# Interface edits to a minibinder against a hemerythrin family protein

An arginine projects from a helix of the target, a hemerythrin family protein from a Rhodocyclaceae bacterium. The starting 93-residue minibinder surrounds it with a leucine, two phenylalanines and an aspartate.

Target sequence: MNPADHPSSDSAVTRPSTGPTRRETAVEIDEEHRIQARLIRALAALLGEHGDTAELLVALVQYSRQHFDGEERAMARYAYPGAAQHCAEHRRLCCELDHLLALDRSSDAFAASVTRLVSALRSHVDHTDARLLGFLRGVAGGAPLQTVID

Starting binder: SERERLRRRVERAIRIFEQLDRVFQRHFGDDDGDDPRFVLEFFFPMIWEEVARHSPGEDLEEIRDQLYDFLEDILLSSDSVEEFKRKLLDAMQ

A model of the two together, with the target as the first chain:
Amino acid sequence: MNPADHPSSDSAVTRPSTGPTRRETAVEIDEEHRIQARLIRALAALLGEHGDTAELLVALVQYSRQHFDGEERAMARYAYPGAAQHCAEHRRLCCELDHLLALDRSSDAFAASVTRLVSALRSHVDHTDARLLGFLRGVAGGAPLQTVID
Amino acid sequence: SERERLRRRVERAIRIFEQLDRVFQRHFGDDDGDDPRFVLEFFFPMIWEEVARHSPGEDLEEIRDQLYDFLEDILLSSDSVEEFKRKLLDAMQ
């Protein structure tokens, strides 16, 4: 066996010589949204039954930060025109996540902040991330995806 | 030890995954909790955070790919999420 014998799994139309394509990046972001959505829904449900939210909250915060970092790397890699506004929204959301970690989890302020955060994160995915995903899939953006040849 | 820290991180990830699954079962019924893509994408970032914290420098992309492939291999060799969890813990000993 020689070390050059490996299967090709490249499904991208256009691709840099290393790393995932824009379409593969979009698929990864979509999957991350599924994880985040599941964490958000579970946190809200647990709060509504007055369960212990400590571990799910930490998981949501950690996962959201990694997800935002991944999106920011993608935006930089592909020169996404909307990056500045998108990153500013991430900073606001991170501030909300940090604030929530500092609140007394039994307080009315905590419950209200969870409700606002759930809504804010859902809106971010549905609108701001949807624009990024459209760009990565080649619907809009600066550089044409279909013609990046040579 | 680094191995012990990784094991504690895996145990925490398992605990959170199980809490998530119970909450979902109780409130939403059927979901994608057993979907291999969901399992992989849940556990990878939890473990990666610990690995990256203790692996400075220019090898992070390679280490990240190696960790992902390692988790994927365990997942593909497992017939259930429970077997995946067990194999993952065993790998941390």

All structures and binding effects described here are computed, not measured. Each candidate applies edits to the parent sequence, the best binder so far.

## Candidate 1: I16A/M46L

Binder Ile16, in helix 1, rests on target Glu55 and Ala59, while Met46, in helix 2, grazes target Gln62. Set against the parent sequence, the candidate has superior predicted binding, and both edits are kept. Ala16 retains only Glu55, but Leu46 reaches target Val58 and Ala59. The branched leucine may fit this surface better, although neither edit is isolated.

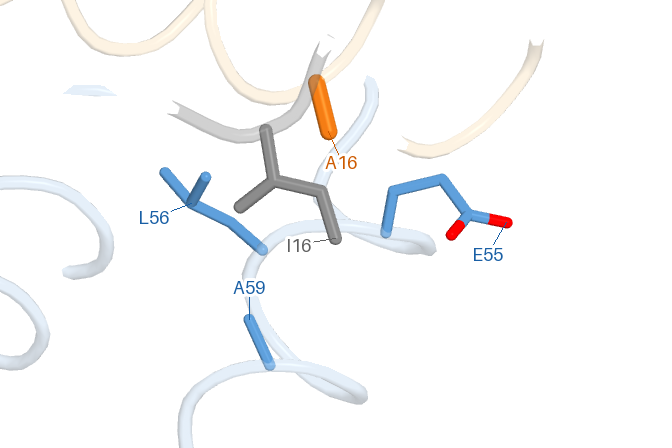
I16A beside target Glu55, Leu56 and Ala59, with the old side chain gray, the new one orange and target residues blue. Throughout, dashed lines are the polar contacts of just the one model drawn; the text goes by what most predictions agree on, which may be fewer bonds.

## Candidate 2: E41I

Binder Glu41, in helix 2, contacts target Ile35 and Tyr63 and hydrogen-bonds to Gln66. When E41I is applied, binding is expected to weaken, so the edit is dropped. Isoleucine preserves the packing but cannot form the hydrogen bond, which may explain the loss.

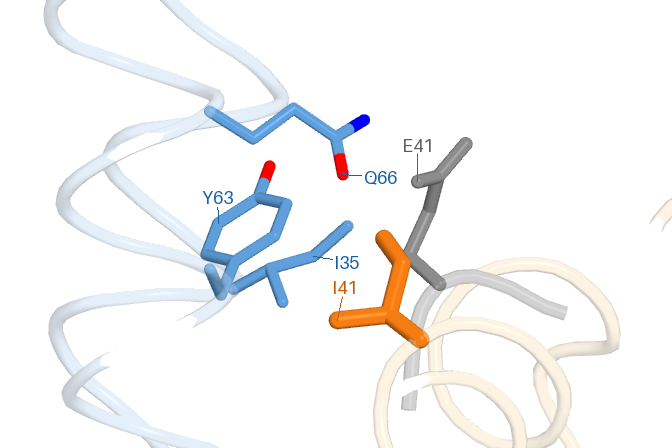
E41I with target Ile35, Tyr63 and Gln66.

## Candidate 3: A16I/F24L/L46M

Binder Phe24, in helix 1, covers target Arg38, Arg41 and Ala42. Binder Ala16 meets target Glu55, and binder Leu46 meets target Val58 and Ala59. As a result of these edits, predicted affinity is lost, and the parent sequence stands. The binder shifts, Leu24 misses Arg41, and positions 16 and 46 resume their starting contacts. Undoing candidate 1 could itself explain the decline.

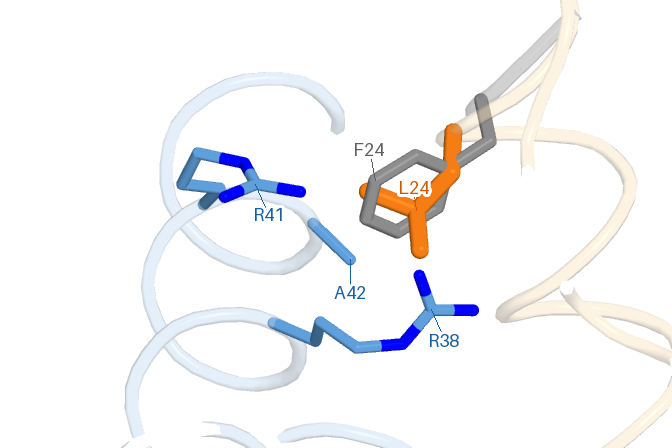
F24L with target Arg38, Arg41 and Ala42.

## Candidate 4: R37Y/F44H

In binder helix 2, Arg37 pairs with target Glu28 and lies along Glu31 and Ile35, while Phe44 leans on target Gln66. The computed binding call is greatly weakened, and both edits are discarded. Tyr37 finds no stable partner, and His44 only brushes Gln66. Removing a positive charge beside acidic residues probably contributes.

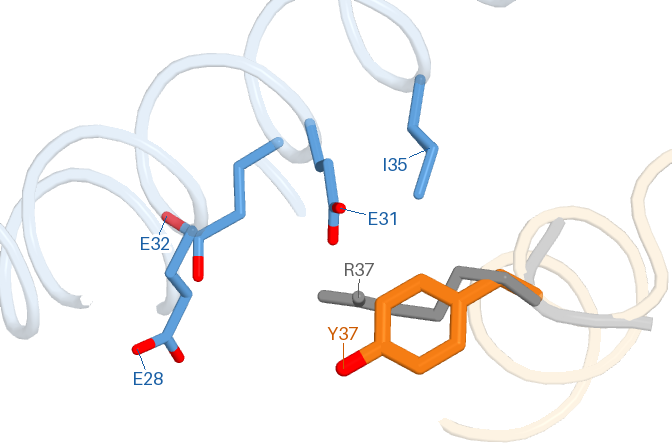
R37Y with target Glu28, Glu31, Glu32 and Ile35.

## Candidate 5: P45K

Binder Pro45, in helix 2, sits against target Gln62 and Tyr63. With P45K, the binder is predicted to hold more tightly, and the edit joins the parent sequence. Lys45 lies along target Tyr63 and Gln66 and forms a salt bridge with Glu32. Its long chain appears to supply packing while delivering a complementary charge.

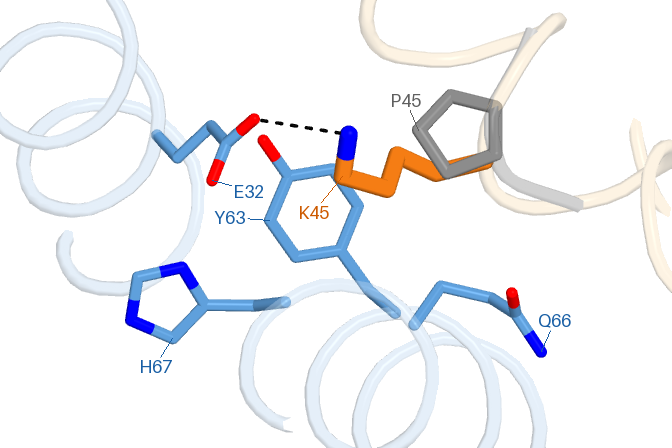
P45K with target Glu32, Tyr63, Gln66 and His67, the old binder superimposed on the new pose.

## Candidate 6: R26V/G33Y/K45D

Binder Arg26, in helix 1, pairs with target Glu49, loop residue Gly33 skims target Arg38, and Lys45 pairs with target Glu32. Compared with the parent sequence, modelled binding is far inferior, and the edits are rejected. The pose moves, Val26 and Tyr33 lack steady contacts, and Asp45 keeps only target Tyr63. The lost salt bridges are a likely cause, though their shares are unresolved.

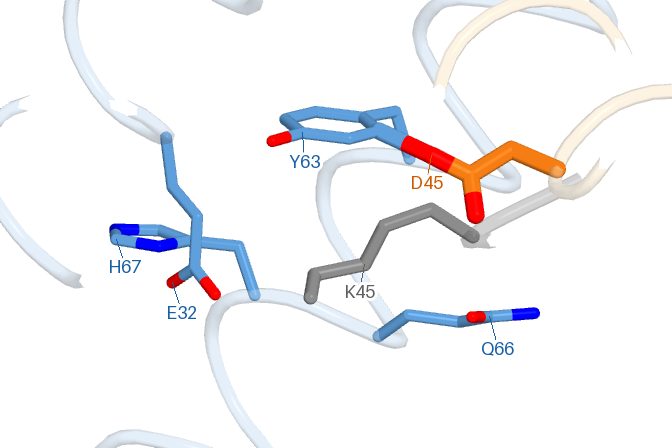
K45D with target Glu32, Tyr63, Gln66 and His67.

## Candidate 7: F28I/E41D/W48N

Binder Phe28, in helix 1, covers target Arg41 and Ala45. In binder helix 2, Glu41 touches target Ile35 near the like-charged Glu32, and Trp48 grazes target Gln66. When these edits are applied, binding is expected to weaken sharply, and none is kept. The binder cannot be placed reliably, so no contacts are available to explain the result.

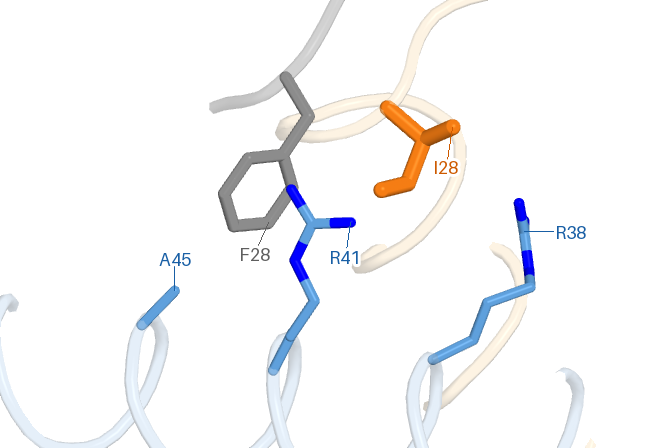
F28I, superimposed on the parent pose, with target Arg38, Arg41 and Ala45.

## Candidate 8: D32E

Binder Asp32, in a loop, forms a salt bridge with target Arg38. Predicted affinity is neither gained nor lost through D32E, so aspartate stays. The longer glutamate also reaches target Arg34, but an extra ion pair from a possibly mobile loop may be worth little.

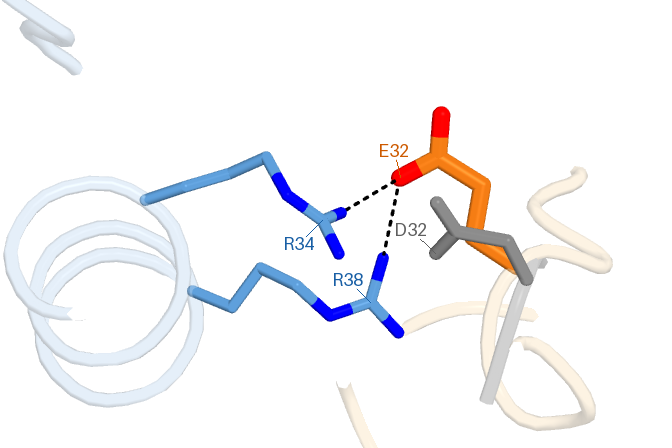
D32E with target Arg34 and Arg38.

## Candidate 9: F38Y

Binder Phe38, in helix 2, lies against target Ile35 and Arg38. The computed binding call is essentially unchanged, and phenylalanine remains. Tyrosine keeps both contacts and hydrogen-bonds to Arg38, perhaps only repaying the cost of taking its hydroxyl out of water.

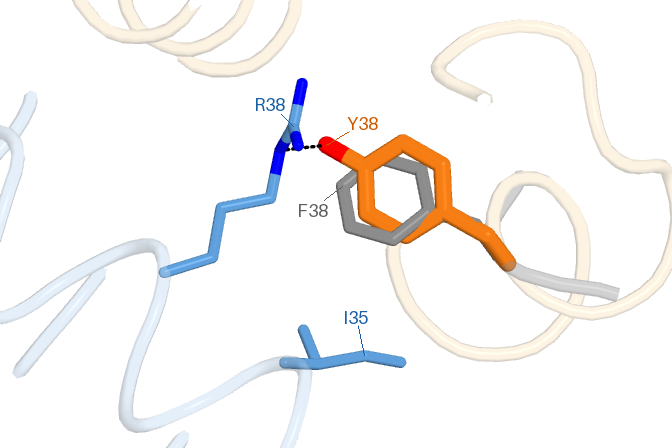
F38Y with target Ile35 and Arg38.

## Candidate 10: R12L/R64K

Binder Arg12, in helix 1, lightly touches target Glu55, Val58 and Gln62. Binder Arg64, in helix 3, pairs with target Asp69 and rests against Arg73 despite their shared positive charge. With both edits, the binder is predicted to hold more loosely, and neither is retained. Leu12 meets Val58, whereas Lys64 has no lasting contact. Losing the Asp69 bridge is a plausible cause, although R64K is not tested alone.

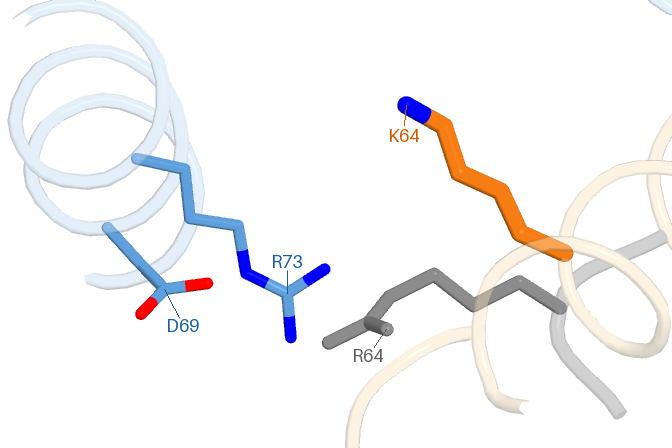
R64K with target Asp69 and Arg73.

## Candidate 11: F28D/D31N/L46M

Binder Phe28 covers target Arg41 and Ala45, and loop residue Asp31 pairs with target Arg38. Binder Leu46 now nestles against target Ala59, Gln62 and Tyr63. Predicted binding is inferior to that of the parent sequence, which stands. Asp28 trades packing for a salt bridge to Arg41, Asn31 scarcely reaches Arg38, and Met46 loses Tyr63. The new bridge apparently cannot offset the combined losses.

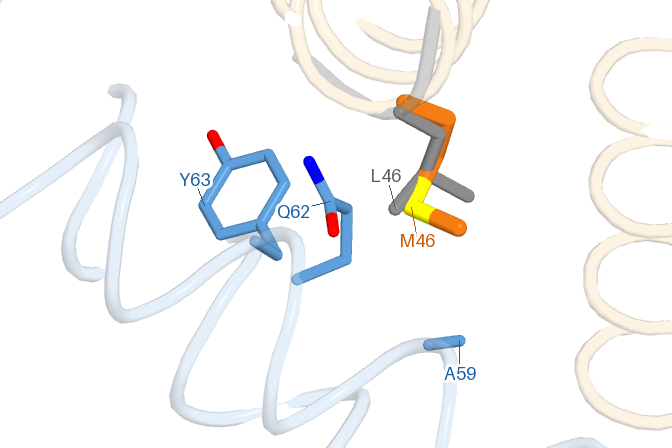
L46M with target Ala59, Gln62 and Tyr63.

## Candidate 12: R15I

Binder Arg15, in helix 1, lies against target Glu55 and forms a salt bridge with it. When R15I is applied, binding is expected to stay about the same, and the edit is set aside. Ile15 keeps the packing while binder Arg12 takes over the bridge, which may compensate.

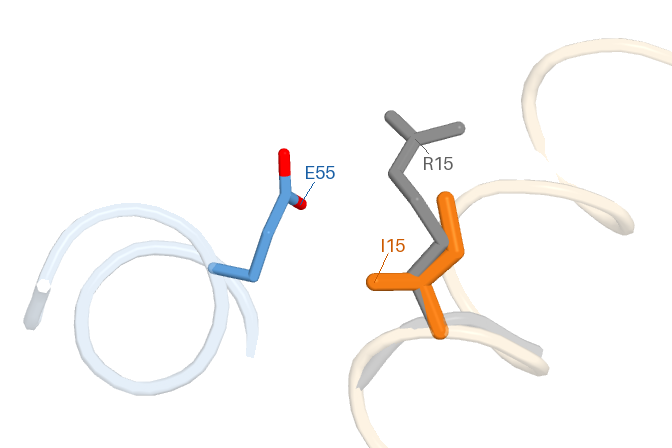
R15I with target Glu55.

## Candidate 13: Q19M

Binder Gln19, in helix 1, contacts target Leu46 and Leu56 and hydrogen-bonds to the backbone of target Asp52. Q19M brings no clear gain or loss of predicted affinity, so glutamine stays. Methionine retains both leucine contacts, and its greater hydrophobicity may balance the missing hydrogen bond.

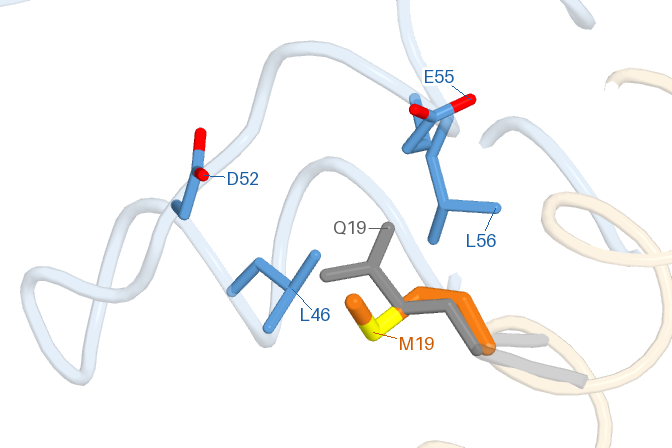
Q19M with target Leu46, Asp52, Glu55 and Leu56.

## Candidate 14: R12K

Binder Arg12 makes only glancing contact with target Glu55, Val58 and Gln62. The computed binding call is about level with the parent sequence, which is retained. Lys12 has no steady partner, suggesting that this position contributes little here.

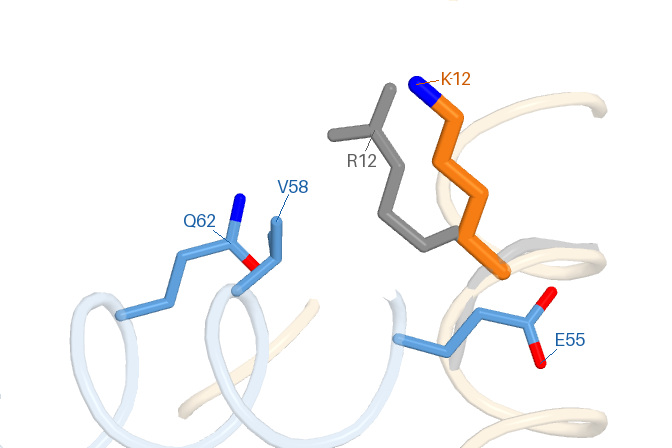
R12K with target Glu55, Val58 and Gln62.

## Candidate 15: F24M/E41S/W48F

Binder Phe24 spans target Arg38, Arg41 and Ala42, Glu41 touches target Ile35 close to Glu32, and Trp48 skims target Gln66. With these edits, the binder is predicted to hold more tightly, and all three are kept. Met24 preserves the packing, Ser41 hydrogen-bonds to target Tyr63, and Phe48 remains marginal. Binder Asp30 and Arg37 gain salt bridges to target Arg38 and Glu31, respectively, and binder Lys45 reaches target His67. Relief of repulsion near target Glu32 may help, but no single edit can be credited.

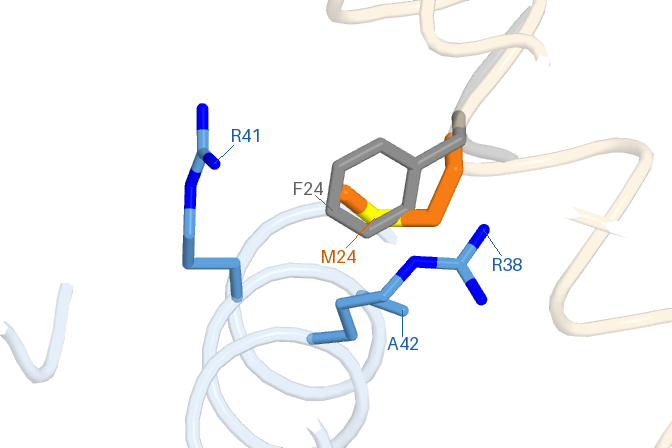
F24M with target Arg38, Arg41 and Ala42.

## The I16A/F24M/E41S/P45K/M46L/W48F design

Candidate 15 is the best overall, with a confidently modelled interface and far better predicted binding than the starting binder.

Final binder: SERERLRRRVERAIRAFEQLDRVMQRHFGDDDGDDPRFVLSFFFKLIFEEVARHSPGEDLEEIRDQLYDFLEDILLSSDSVEEFKRKLLDAMQ

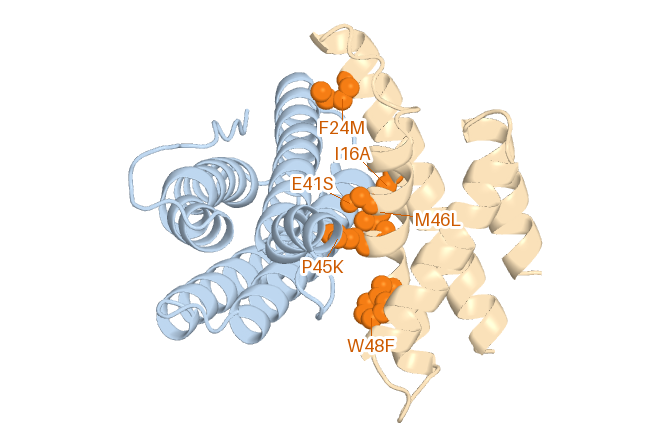
The final complex, with the target pale blue, the binder pale orange and side chains that differ from the start as orange spheres.

## What the target wants from a binder

The predictions favor nonpolar packing bordered by complementary charges. The clearest preference is lysine at binder position 45, reaching past target Tyr63 to Glu32. Combined edits suggest leucine at binder position 46, against target Ala59, and a small, neutral hydrogen-bonding residue at 41. They also support phenylalanine or methionine at binder position 24 and phenylalanine at 28, covering the target helix from Arg38 to Ala45. Arginines at binder positions 26, 37 and 64 appear worth keeping opposite target Glu49, Glu31 and Asp69.

Binder positions 12, 15, 19, 32 and 38 tolerate the single edits tried, without predicted gain. The predictions disfavor isoleucine at binder position 41, along with combinations that remove those three arginines' salt bridges, reverse the charge at 45, return methionine to 46 or give up the aromatic ring at 28.